Minibinder design against a DUF721 domain-containing protein from Wenzhouxiangella

Target sequence: MKQGAEKLPIDIVAGSNPLQRLVRAQRVFEALDAKIQPALSQAVRGRIRVACVDGETLVLAADSPVWASRARLEADHALEIARTVWPEALTKVRVIVATGSG

Starting binder: MRSRIRRYWEEARSLTFEEIMEILERIEERVEGAGPEEVEFLGRALFNLEQIMDYLDDFTPEEKERIRRAYRRVRRRVRARQ

A model of the two together, with the target as the first chain:
């Protein structure tokens, strides 16, 4: 007989409401990212991702300065896709370099 | 759809200093005995917290320094397990 979840990252957040809230926000950004990735050229796909939304700015994180430079060529297109999903106004996009990201 | 996205984001933007410190403590506690999948998950949560900290700016300079110090400590422990 089977009890509980099958093995879940979810159990790692149990008992902490703030951590659960952070994880739910993470899922929001992951969902936004999933809408954007198909619109990126294959060369940059998977090398950048949505980091967050800061006010009216979509923030994209790239794996390295080289990838950030490439991503800036496609950033406006990513912003247009994000505007179709995000519930508030987005007017700017910014690409940062994420250190230590996996 | 769009209302769910707005709700979740608003919940994250409302994190208080004490809640951020709790998040960092919980990650630090859980990484010590975690398996590889759990370590990866906790690392992503920590990265996500870093990304949103810039607009969580209702904190005093003292609170910001405490958050940074705790964040650096926890990041070091998570990286040691990766």

All structures and binding effects described here are computed predictions, not measurements.

Round 1 applies W9->L + R26->Q + R30->M + R44->N to the starting binder, which is the first reference. The set is expected to hurt, and the variant cannot be placed reliably on the target. In the reference, W9 packs against target F29, while R26 and R30 hydrogen-bond to the target backbone at G15 and at I12 and A14, respectively. Shrinking the aromatic and removing those donors could both matter, but the effects cannot be separated.

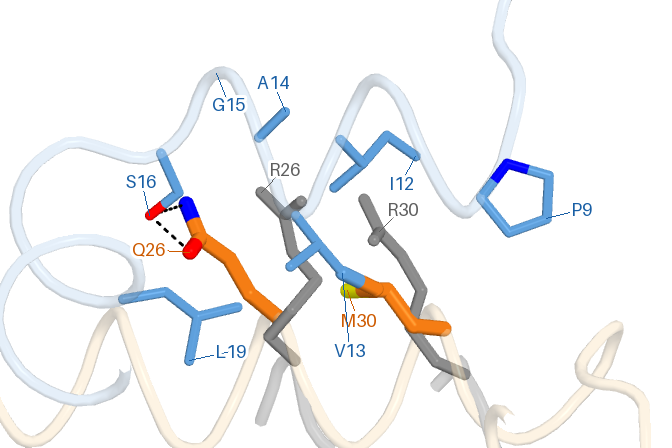
Binder R30->M and R26->Q near target I12, A14, G15 and S16, with old side chains gray, new ones orange and target residues blue. Each close-up shows one of several predicted models, with close polar atoms joined by dashes; a bond that most other predictions lack is treated as absent in the text.

Round 2, R13->N + F41->Y, gives a poorer predicted binder with an uncertain binding position. Binder R13 has no lasting contact, whereas F41 lies against target P9, I12 and V23. Tyrosine's hydroxyl may be unwelcome among those nonpolar side chains.

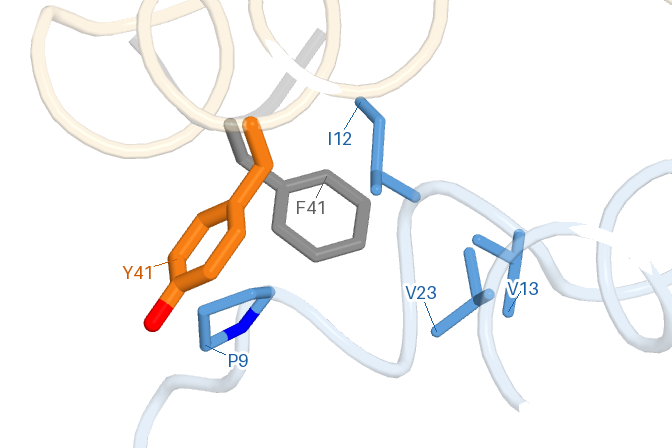
Binder F41->Y laid onto the reference pose, beside target P9, I12, V13 and V23.

With R26->E + R30->A in round 3, the modelled interaction gets weaker, and no dependable arrangement emerges. Neither glutamate nor alanine has a side chain that can donate the hydrogen bonds these arginines make to the target backbone, which is a possible cause.

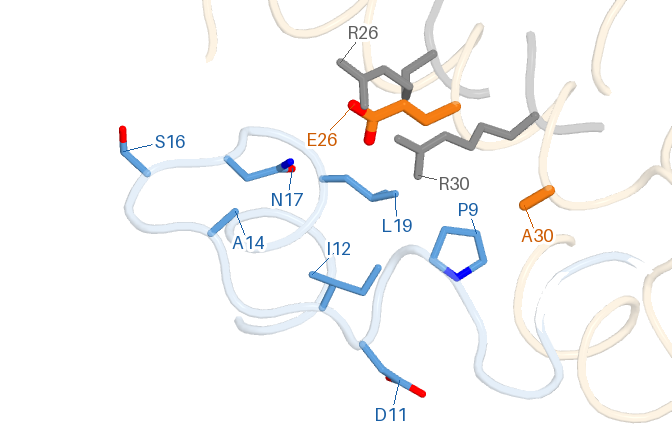
Binder R26->E and R30->A near target I12, A14, S16 and L19.

Round 4 tries L15->E + E38->Y, which is expected to hurt. Binder L15 originally covers target P18, and E38 rests on target I12. A carboxylate is a poor substitute for leucine against a proline ring, though the variant's placement is too doubtful to show which mutation matters.

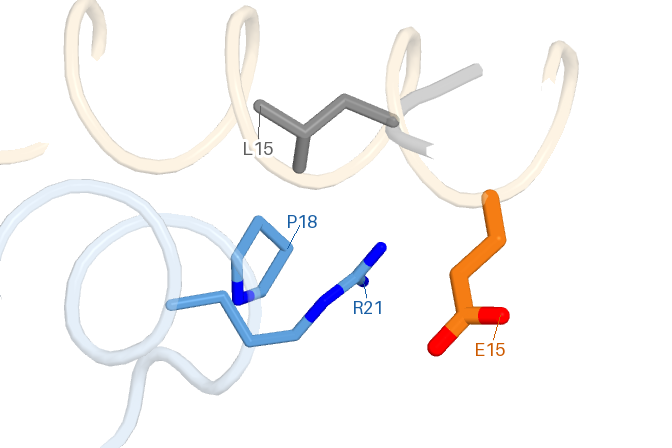
Binder L15->E laid onto the reference pose, next to target P18 and R21.

In round 5, R6->K + E22->D + I23->E + R26->Q makes a poorer predicted binder, again without a trustworthy pose. The reference's R6, E22 and R26 hydrogen-bond to target P87, S16 and G15, respectively. The sharpest chemical change is at binder I23, which packs on target P18, L19 and L22. Burying a charge there would probably be costly.

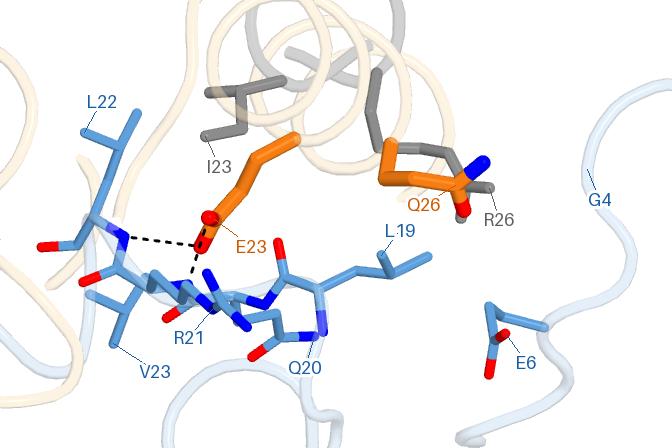
Binder I23->E and R26->Q near target L19, R21, L22 and V23.

Round 6 pairs F41->Y + R44->Y, and the modelled interaction weakens. Binder R44 only grazes target Q26 and E30, so it has little direct contact to lose. The geometry is unresolved, but this second result with tyrosine at position 41 adds to the suspicion that a hydroxyl fits badly there.

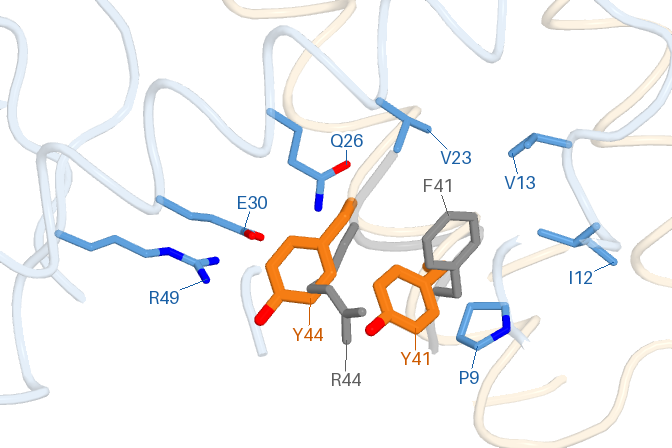
Binder F41->Y and R44->Y laid onto the reference pose, with target I12, V23, Q26 and E30.

Round 7 combines R2->W + E11->I + F41->W + A45->S and is expected to hurt. In the reference, R2 hydrogen-bonds to the backbone of target T84 and V85, E11 forms a salt bridge with target R24, and A45 skims target L22 and Q26. The set removes charged groups and enlarges the ring at binder position 41, and with no clear docking it cannot be traced further.

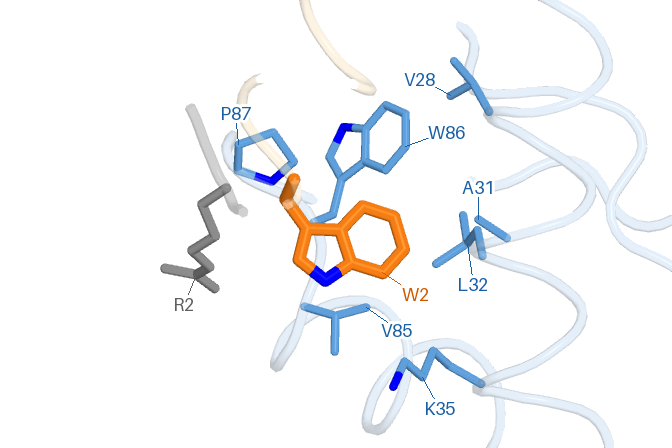
Binder R2->W near target V85, W86 and P87.

Round 8, I5->L + F41->H, yields a poorer predicted binder whose position is unsettled. Binder I5 fits against target V28, W86 and P87, and leucine keeps its hydrophobicity while changing its branching. Histidine makes the ring at position 41 smaller and more polar. Either could loosen nonpolar packing.

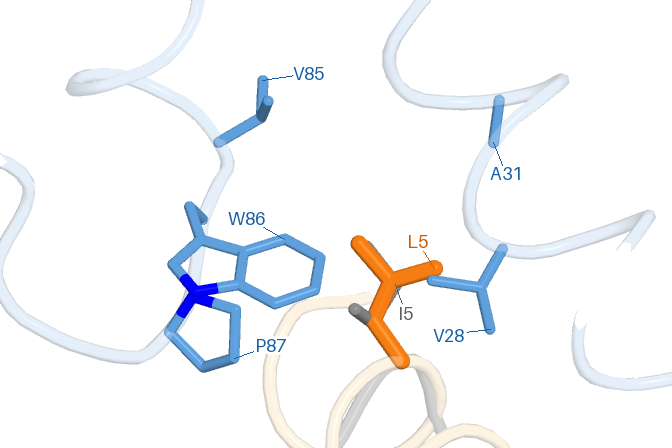
Binder I5->L beside target V28, W86 and P87.

For Y8->F + E11->D + E22->D + I23->F in round 9, the modelled interaction gets weaker and the pose is unreliable. Binder Y8 lies on target R24 and V28, and phenylalanine keeps its ring. The acids become shorter, and a bulky aromatic at binder position 23 may crowd target P18, L19 and L22. The starting design is still the reference.

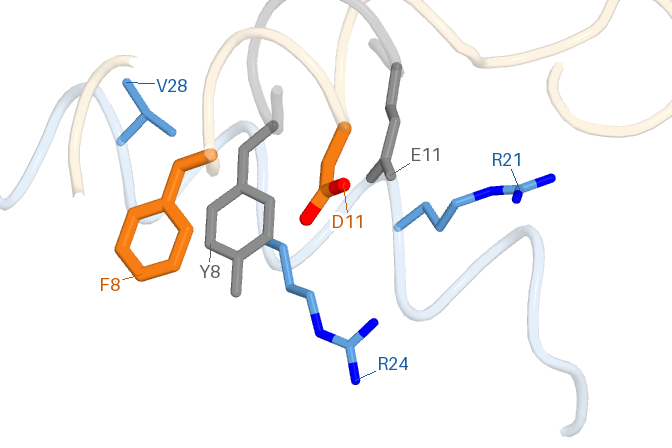
Binder Y8->F and E11->D with target R21, R24 and V28.

Round 10 makes the mutation N48->L, and the result is a far better predicted binder. Asparagine, on the binder's third helix, packs only against target L22. Leucine keeps that contact and extends across A25, Q26 and F29, which lie along one face of a target helix. Replacing a polar amide with a hydrocarbon side chain likely lets the binder bury this largely nonpolar surface without stranding hydrogen-bonding groups. Binder R79 also gains a hydrogen bond to the backbone of target G100. The improvement belongs to this mutation alone, and the variant becomes the reference.

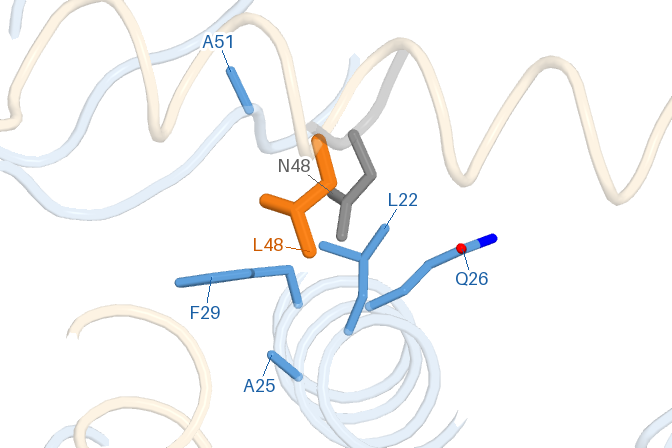
Binder N48->L among target L22, A25, Q26 and F29.

Round 11 tests I27->L + L48->A, which is expected to hurt greatly and leaves no convincing pose. Alanine is too short to span the target surface from L22 to F29 as leucine does, suggesting that position 48 needs size as well as hydrophobicity. Binder I27, which packs on target L19, changes too and may share in the loss.

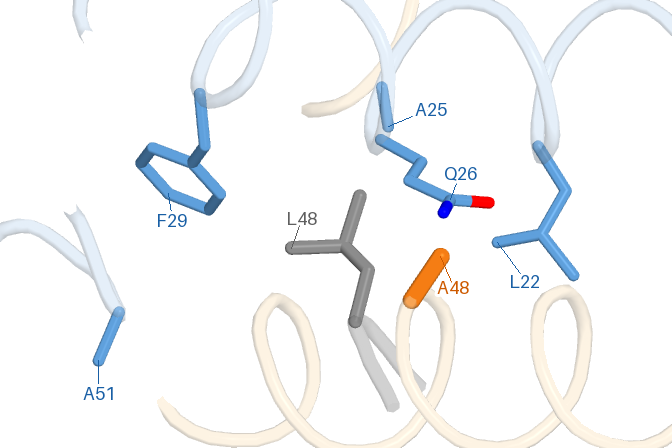
Binder L48->A facing target L22, A25, Q26 and F29.

In round 12, E11->D + E22->W + I27->Q + Q51->S weakens the modelled interaction. Binder D11 preserves the backbone hydrogen bond to target R21 and the salt bridge with R24. However, W22 only brushes target N17 and L19, Q27 hardly reaches L19, and S51 keeps target A51 but loses C52. The binder shifts, giving up the contacts of its R2, R6 and W9 with target T84, P87 and W86. New contacts with target E30, V59 and G100 apparently do not make up for the thinner packing.

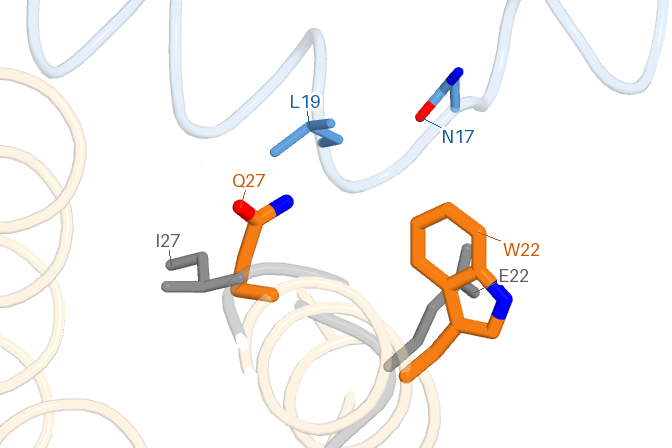
Binder E22->W and I27->Q near target N17 and L19, with the old binder laid onto the new pose.

Round 13, I23->T + E38->F, produces a much poorer predicted binder that cannot be located with any certainty. Threonine keeps isoleucine's branching but is smaller and brings a hydroxyl toward target P18, L19 and L22. That fits a need for nonpolar packing at binder position 23, although the new aromatic at position 38 could also contribute.

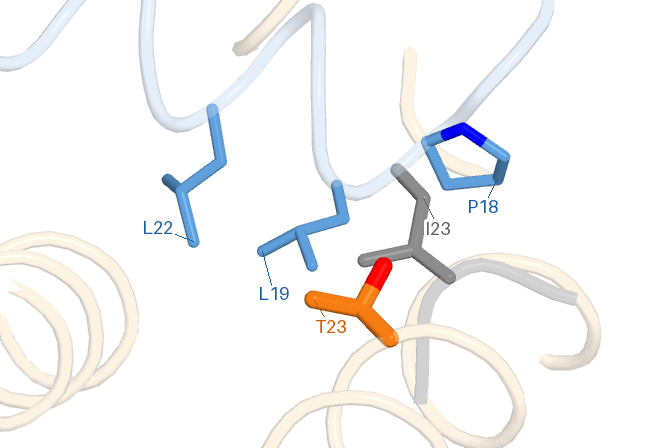
Binder I23->T beside target P18, L19 and L22.

With R44->G + Y71->H in round 14, the modelled interaction gets stronger. Binder R44, by now in a salt bridge with target E30, gives way to a glycine that just grazes Q26. Position 71, in the fourth helix, has no stable contact before or after. Binder F41 takes over from A45 in making a backbone hydrogen bond to target Q26, and Y55 gains packing on target V59 and I96, while F47 loses A61 and A98. Removing the long arginine may let the third helix settle differently, but neither mutation is tested alone. Both pass into the new reference.

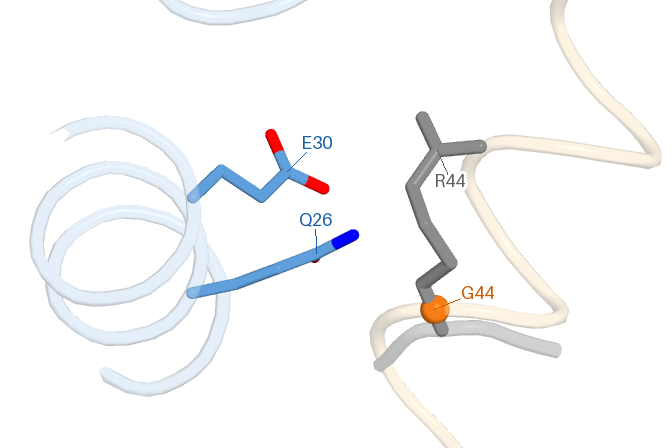
Binder R44->G near target Q26 and E30.

Round 15 brings I5->A + I23->V + A45->L + L48->A and is expected to hurt. Each shortened side chain covers less: binder A5 loses target W86, V23 loses target L22, and A48 retains only target Q26. The larger L45 does pack on target L22 and V23, and contacts appear at target R94, A98 and S101, but binder R2 and R6 lose hydrogen bonds to the target backbone. Bulk added at position 45 seems unable to replace what is removed elsewhere.

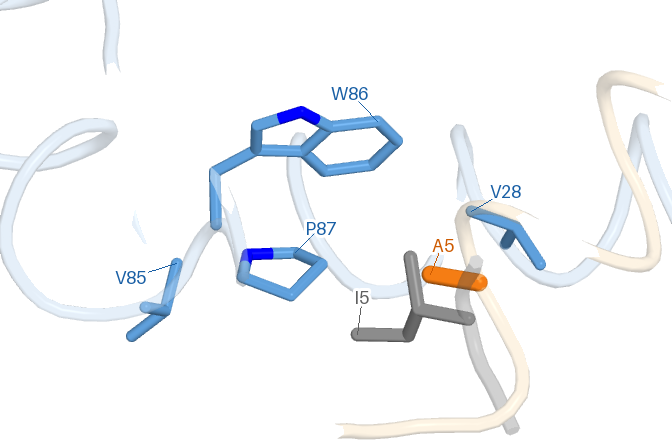
Binder I5->A with target V28, W86 and P87.

Round 16, R2->P + R6->E + G43->E + I67->A, gives a better predicted binder. The new E43 forms a salt bridge with target R49, where glycine offered no side chain, and binder F47 regains target A61. Other changes look unfavorable: P2 loses the arginine's backbone hydrogen bonds to target R83, T84 and V85, and E6 trades a bond to target P87 and a salt bridge with E88 for a like-charge approach to E88. Packing on target S16, L19 and V59 also recedes, and binder position 67 stays out of contact. The new salt bridge is a plausible source of the gain, but the contacts do not fully explain it. The whole set is carried forward as the reference.

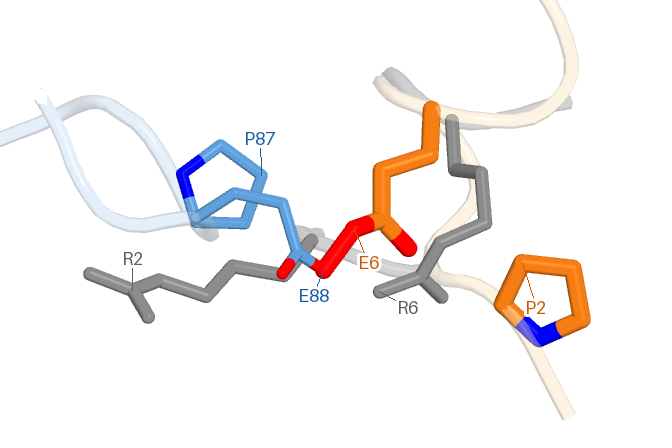
Binder R2->P and R6->E near target P87 and E88, with the old binder laid onto the new pose.

Round 17 tries E11->A, and predicted binding is essentially unchanged. In this reference, binder E11 hydrogen-bonds to target R21 through its own backbone and no longer pairs with R24. Alanine keeps the same bond, which probably explains why the side chain is dispensable. The reference retains E11.

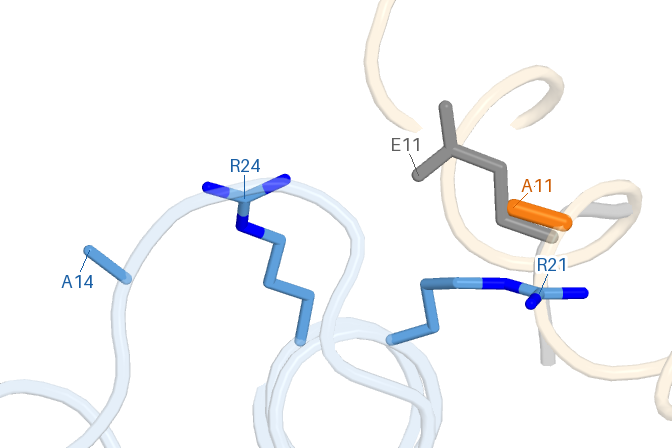
Binder E11->A near target R21 and R24.

In round 18, I27->L makes the modelled interaction weaker. Binder I27 now has no persistent target contact, and leucine only skims target L19. Farther away, binder E43 loses its salt bridge with target R49, and E50 its hydrogen bond to target T99. The altered branching may disturb how the binder's helices sit together, so this mutation could also have contributed in round 11. It is not kept.

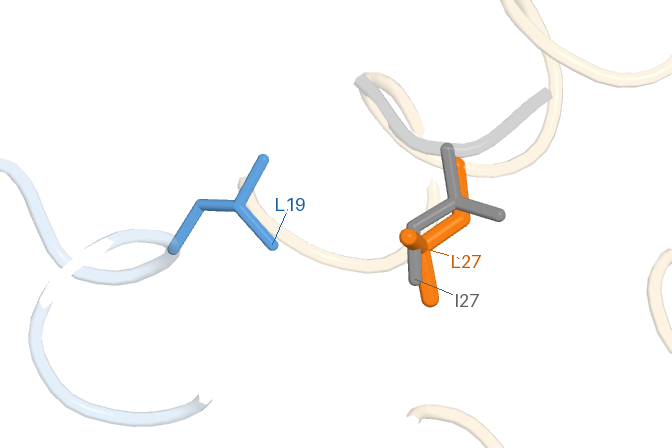
Binder I27->L beside target L19.

The best design is the reference from round 16, carrying R2->P + R6->E + G43->E + R44->G + N48->L + I67->A + Y71->H. It is a far better predicted binder than the start, and its interface is modelled with confidence.

Final binder: MPSRIERYWEEARSLTFEEIMEILERIEERVEGAGPEEVEFLEGALFLLEQIMDYLDDFTPEEKERARRAHRRVRRRVRARQ

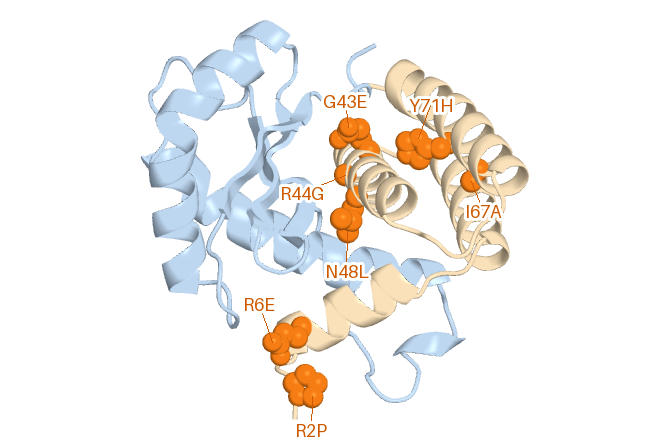
The whole final complex, with the target pale blue, the binder pale orange and side chains that differ from the start as orange spheres.

The predictions favor hydrophobic coverage of the target's helical surface from P18 to F29. The clearest preference is for leucine at binder position 48, spanning target L22, A25, Q26 and F29. Around it, the favored design keeps I23 on target P18, L19 and L22, L49 on L22, L15 on P18, and F41 on V23 and Q26. Binder I5, Y8 and W9 extend this aliphatic and aromatic packing over target V28, F29, W86 and P87. On the target's strands, binder F47, Q51 and Y55 cover A51, C52, D54 and A61.

Polar contacts complete the modelled interface: binder acids E19 and E43 pair with target R21 and R49, and binder E50 and R79 hydrogen-bond to target T99 and G100. Not every charged contact appears necessary, since the arginines at binder positions 2, 6 and 44 disappear in improved designs and position 11 tolerates alanine.

The predictions argue against a small or polar side chain at binder position 48 and against exchanging I27 for leucine. They also lean against polar, smaller or aromatic replacements for I23, and against tyrosine, tryptophan or histidine in place of F41, although those mutations appear only in combination with others.